Scientist: A helix of our target, a NIPSNAP domain-containing protein from Stappiaceae, presents a glutamate right where a nanobody's framework and loops converge.

The target sequence: MITCYIKYEIEPAKLNEFEEYARMWIPLVEKFGGTHHGYYLPHESPSDLAVCLFSFPSLADYEAYRAKSMEDADCQKAFRFAEETACIRRYDRHFLRPVT

The starting nanobody, numbered sequentially: QVQLVESGGGLVQPGGSLRLSCAASGSSLRRLASGWYRQAPGKQRELVAHIEANGKIYYADSVKGRFTISRDNAKNTVYLQMNSLKPEDTAVYYCNEKLAEYGGAGYYHERVEYSWGQGTQVTVSS

Structure prediction before any mutation:
Amino acid sequence: MITCYIKYEIEPAKLNEFEEYARMWIPLVEKFGGTHHGYYLPHESPSDLAVCLFSFPSLADYEAYRAKSMEDADCQKAFRFAEETACIRRYDRHFLRPVT
Amino acid sequence: QVQLVESGGGLVQPGGSLRLSCAASGSSLRRLASGWYRQAPGKQRELVAHIEANGKIYYADSVKGRFTISRDNAKNTVYLQMNSLKPEDTAVYYCNEKLAEYGGAGYYHERVEYSWGQGTQVTVSS
């Protein structure tokens, strides 16, 4: 089991757009065999912080998901939405080992 | 750090043409995508054109057939050719670069940043 952790710096004026982006991705990760652990947006936090976590059985399964996502129409729509809205300033993606 | 410098803006009559350039210098970051955005007074910034590292291109409907995005990798420069300009195209134009600052060697540890230029004014007026 491997967990993908993404820390986002979002554009605070585009928080609603980022929330819509997050709603697209939750079912899309699960469509390709992942388990989504949620997106987390600022409430009592710096207004530009967002976090998401999701897991796959292995890095090989994650790689297969990424390859399929590049061809999938719904994933392409989500990618374009992020570019059109410019809601993300930067992100940092890590792969972590869960403790059970 | 990457520095983006836009040029080629100015005043032009309706039906005229301009070519915008965005020159990138500084960091050796991997360039994942390049785009042009514009912001008119009192409006939100909008995507105009976008080109991915693999050559895939996207245009906003309002500019299709009139604007062309292109890239010269040898010069680290992205261009926007704007033909048949209309008053509605009046805006500050910004280039944007999607940059990977950090690459675990193909294992997806990836730090990505979107860098913006300072903008160049395009004014279309008779």

Colleague: That is target E83, modelled against binder Y37, H50, K98 and Y114. Nearby, CDR3 pairs backbone to backbone with the target strand from R89 to R93. Every structure and outcome here comes from prediction, not measurement.

Scientist: Binder R111, in CDR3, rests against target D92. Does R111S undermine what the starting design does well?

Colleague: No, it is predicted to keep pace. Serine only grazes target Y91 and D92, so the arginine's packing seems dispensable here. The start remains the working design.

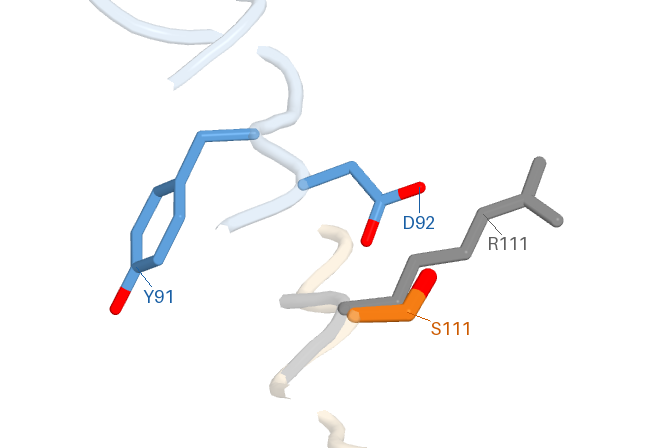
R111S beside target Y91 and D92, with the old side chain gray, the new one orange and the target's residues blue. Here and below, any dashes link polar atoms that lie close in one sampled model; the text goes by what most predictions agree on, which may be fewer bonds.

Scientist: Its neighbor E110 makes a backbone hydrogen bond and a salt bridge with target R93. Any binding penalty from E110K/R111L?

Colleague: Yes, a large predicted penalty, with no reliable pose. Lysine facing R93 could be repulsive, though the leucine may share the blame.

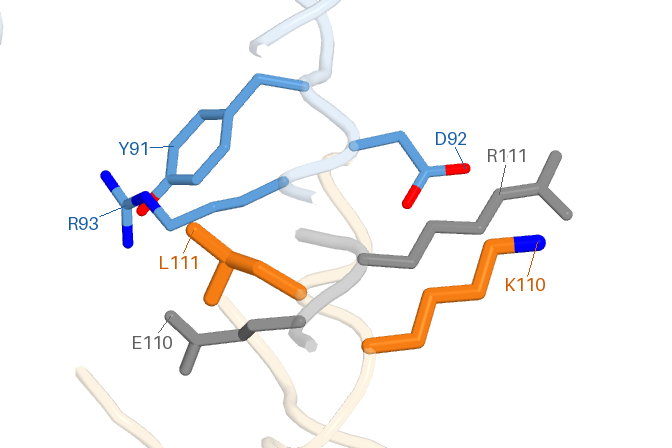
E110K/R111L overlaid on the earlier pose, with target Y91, D92 and R93.

Scientist: A33 in CDR1 has no steady contact, while Y58 in CDR2 lies against target R80 and hydrogen-bonds to E84. Does A33S/Y58R make a better binder?

Colleague: Yes, by prediction, and it becomes the working design. S33 has no steady contact either, while R58 forms a salt bridge with target E84. That pairing plausibly outweighs the like charge of nearby R80, although neither mutation appears alone.

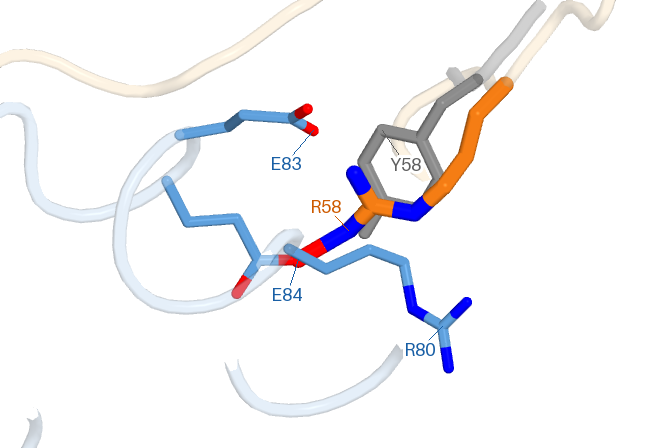
Y58R with target R80, E83 and E84.

Scientist: In this design, R111 both touches target D92 and forms a salt bridge with it. Is R111N enhancing, neutral or detrimental for affinity?

Colleague: Detrimental, in the prediction. Asparagine still touches D92 but cannot pair charges with it. The earlier serine had no salt bridge to lose, which may explain the difference.

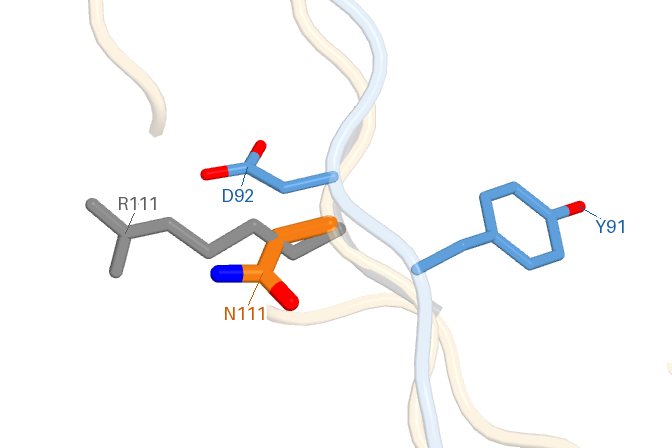
R111N with target Y91 and D92.

Scientist: Binder K98, at the base of CDR3, now only brushes target Y91. Say we engineer in K98I: gain, loss or no real change?

Colleague: A large predicted loss. Isoleucine contacts target E83 and binder E113 settles against R90, but binder Y37 and H50 lose E83, and L47 loses E84. A branched, nonpolar side chain may disturb how this face seats on the acidic helix.

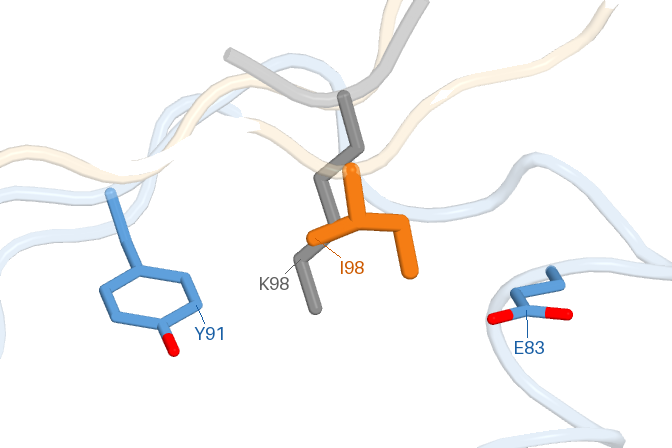
K98I with target E83 and Y91.

Scientist: Y108 in CDR3 lies against target L59, E63 and F95, hydrogen-bonding to E63. Does Y108K, combined with K98W, undermine the working design?

Colleague: Yes, predicted binding falls steeply, and no dependable pose emerges. Lysine may suit that partly hydrophobic patch poorly, and tryptophan may crowd position 98, but their effects cannot be separated.

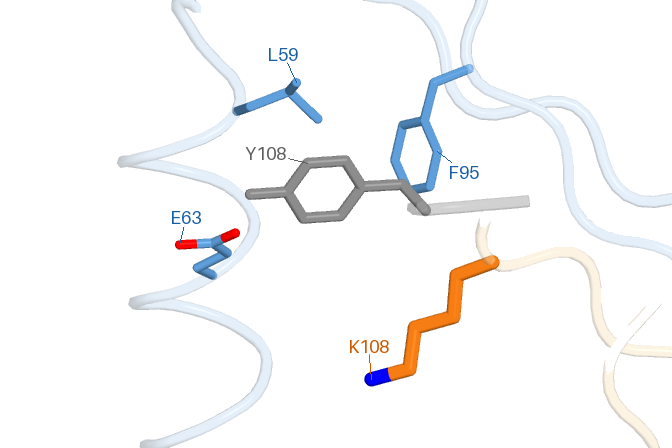
Y108K in the variant overlaid on the earlier pose, with target L59, E63 and F95.

Scientist: G103 in CDR3 makes no lasting target contact. Any penalty from G103S?

Colleague: None predicted, and no bonus either. Serine also stays clear of the target, and the loop apparently tolerates it. We keep the glycine.

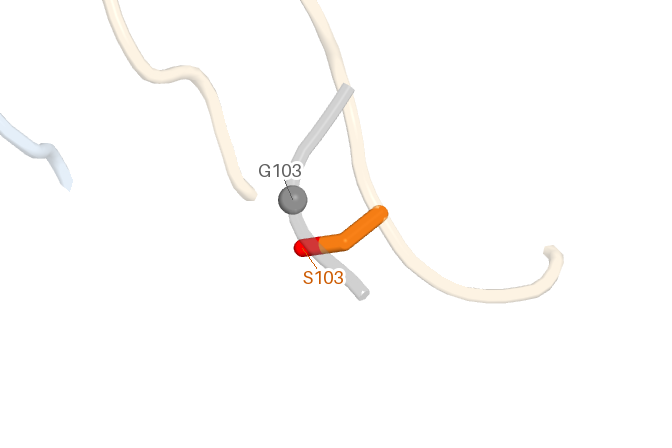
G103S, with no target residue close enough to draw.

Scientist: E52 in CDR2 has no steady contact either. Does E52R make this a better binder?

Colleague: Yes, it is predicted to, and it joins the working design. R52 forms a salt bridge with target E83 and a hydrogen bond with Q76, although binder E113 loses its salt bridge with target R90. Reversing the charge near the acidic helix probably turns an unhelpful neighbor into a partner.

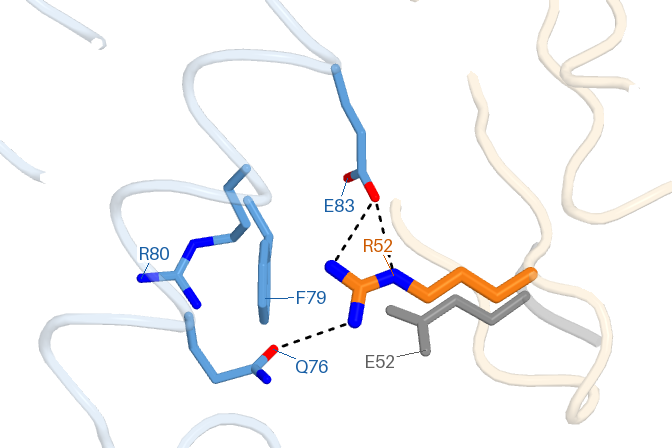
E52R with target Q76, F79, R80 and E83.

Scientist: Y114 in CDR3 nestles against target I88, R89 and Y91, with a backbone hydrogen bond to R89. How would you classify Y114D?

Colleague: Strongly detrimental to predicted affinity, leaving no trustworthy pose. The ring probably shields a hydrophobic patch at the end of the strand pairing, which a short, charged aspartate cannot do.

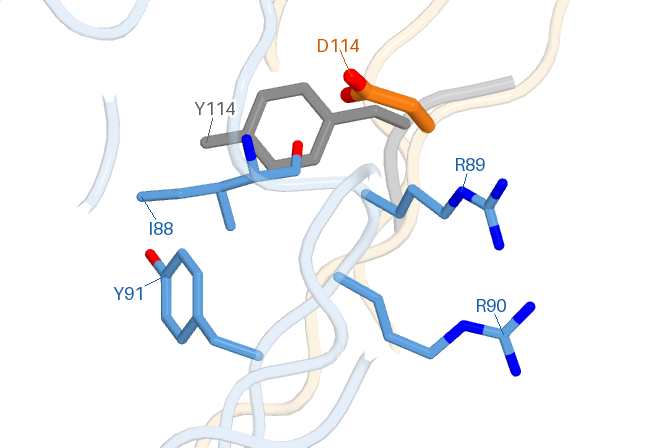
Y114D overlaid on the earlier pose, with target I88, R89, R90 and Y91.

Scientist: K98 still skims target Y91, and R111 still pairs with D92. Suppose we introduce K98L/R111N: gain, loss or no real change?

Colleague: A large computed loss. L98 has no steady contact, and N111 hydrogen-bonds to target D92 without the salt bridge. Binder E113 regains target R90, but R52 loses Q76 and Y114 slips off Y91. R111N was already costly alone, and the leucine may add to that, as isoleucine's result suggests.

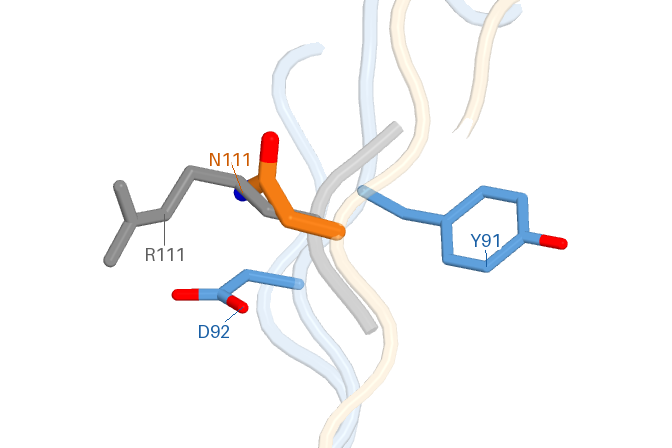
R111N with target Y91 and D92.

Scientist: S28 in CDR1 has no regular target partner. Does S28T undermine anything?

Colleague: No, predicted binding holds level. Threonine is a conservative replacement and finds no partner either, so S28 stays.

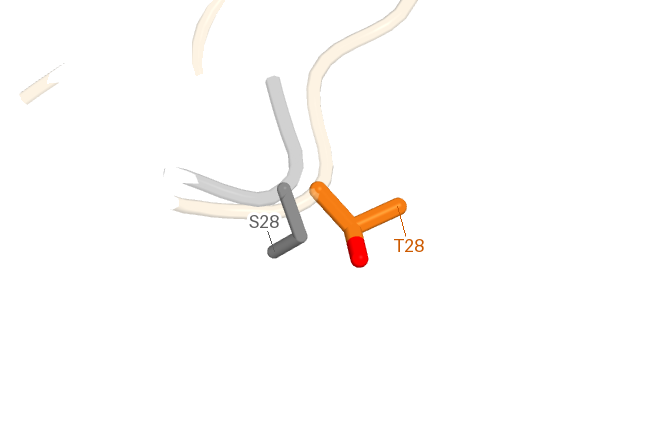
S28T, with no target residue near enough to show.

Scientist: In CDR3, Y107 has no steady contact, and E113 now only grazes target R89 and R90. Any penalty from Y107G/E113Y?

Colleague: None, it is a predicted bonus, and both mutations enter the working design. Y113 lies against target R90, whose flat guanidinium group can suit an aromatic ring. G107 has no steady contact but could alter the loop's flexibility, so the credit is unresolved. The gain comes despite binder R52 losing target Q76 and R111 losing its salt bridge with D92.

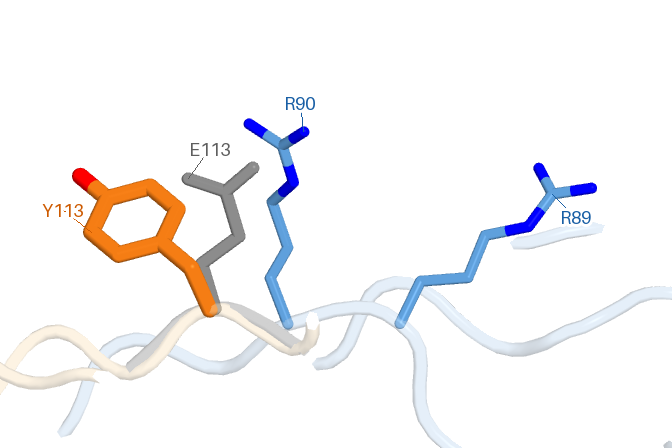
E113Y with target R89 and R90.

Scientist: V112 in CDR3 touches target Y91 and bonds to its backbone, while Y114 covers I88, R89 and Y91. Does V112P/Y114N make a better binder?

Colleague: No, a far worse one by prediction, with no convincing pose. Proline lacks the backbone NH used in strand pairing, and asparagine gives up the ring. Either could be enough.

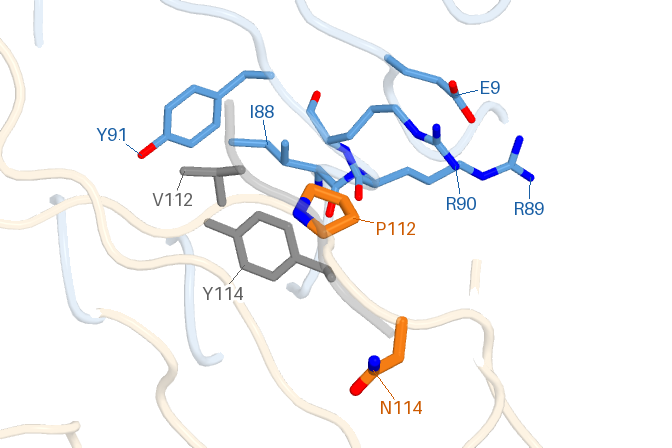
V112P/Y114N overlaid on the earlier pose, with target E9, I88, R89, R90 and Y91.

Scientist: Binder R58 now forms salt bridges with target E83 and E84 while touching R80, and E110 still pairs with R93. Is R58H/E110Y enhancing, neutral or detrimental?

Colleague: Markedly detrimental to modelled affinity. H58 keeps only target R80, and Y110 only the backbone bond to R93. At target D92, binder R111 recovers its salt bridge while H109 loses its hydrogen bond. Removing charge pairs from both regions is the likely cost, in unknown proportions.

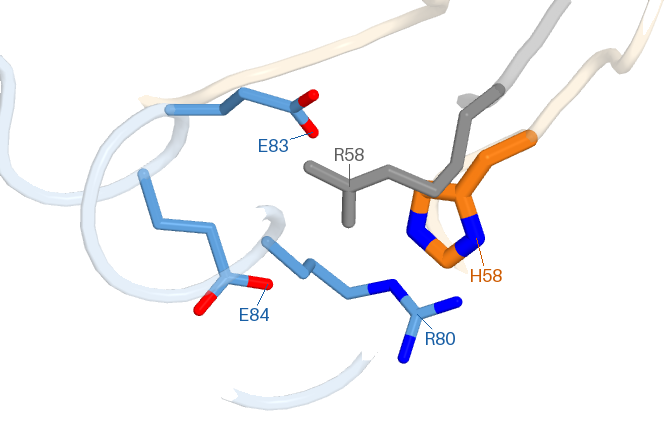
R58H with target R80, E83 and E84.

Scientist: Y108 still sits against target L59, E63 and F95, and E110 against R93. Say we make Y108R/E110K: gain, loss or no real change?

Colleague: A large predicted loss. R108 gains a salt bridge with target E63 and touches Y62 and F95, but leaves L59. K110 keeps only its backbone bond to R93. Binder G107 and H109 make new backbone bonds, while H109 loses target D92 and H94. Those additions apparently cannot offset the lost ring and the like charges at R93.

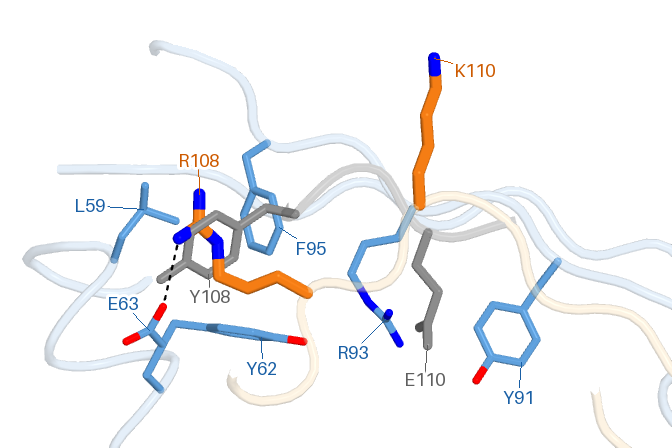
Y108R/E110K with target L59, Y62, E63, Y91, R93 and F95.

Scientist: H109 in CDR3 hydrogen-bonds to target D92 and leans on H94, and Y113 lies against R90. Does H109S/Y113E undermine the working design?

Colleague: No, it is expected to keep pace, so the working design stands. S109 hydrogen-bonds to target H94, while binder E113 and R111 form salt bridges with target R90 and D92. The new polar contacts may compensate for the lost packing.

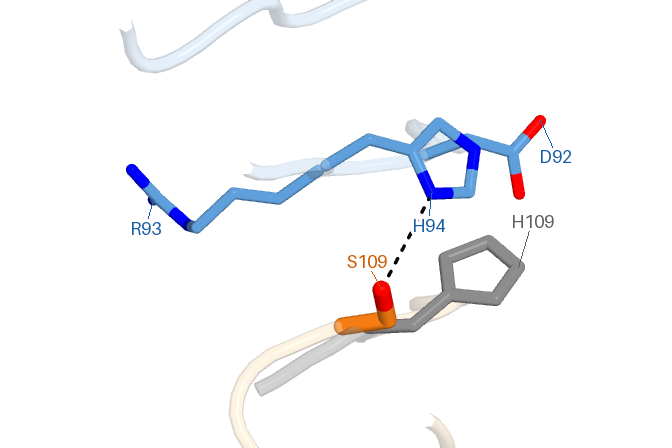
H109S with target D92, R93 and H94.

Scientist: Which design comes out best overall?

Colleague: The one carrying A33S/E52R/Y58R/Y107G/E113Y. It has a confidently modelled interface and is predicted to bind far better than the start.

Its sequence: QVQLVESGGGLVQPGGSLRLSCAASGSSLRRLSSGWYRQAPGKQRELVAHIRANGKIRYADSVKGRFTISRDNAKNTVYLQMNSLKPEDTAVYYCNEKLAEYGGAGGYHERVYYSWGQGTQVTVSS

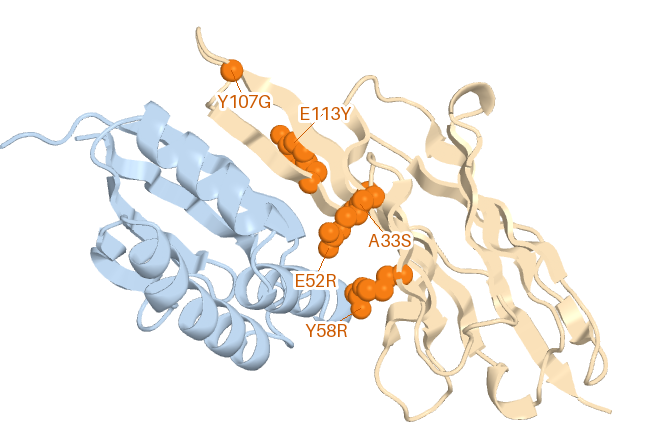
The final complex, with the target pale blue, the binder pale orange and side chains that differ from the start as orange spheres.

Scientist: So what does this target want from a binder?

Colleague: The predictions favor positive charge facing target E83 and E84, supplied by binder R52 and R58, with Y37, L47 and H50 seated on that helix. Along the target strand, they favor CDR3 backbone pairing through positions 110, 112 and 114, with an acidic side chain at 110 for target R93. They also favor tyrosine at 114 against target I88 and Y91 and at 108 against L59 and F95, though the evidence for 108, 110 and 112 comes only from paired mutations.

Binder positions 28 and 103 accept small changes, 109 and 113 allow alternatives when changed together, and the value of R111 seems to depend on its surroundings. The predictions argue against hydrophobic replacements for K98, despite its slight contact, and against positive charge facing target R93, proline in the paired strand, or small polar residues in place of Y114.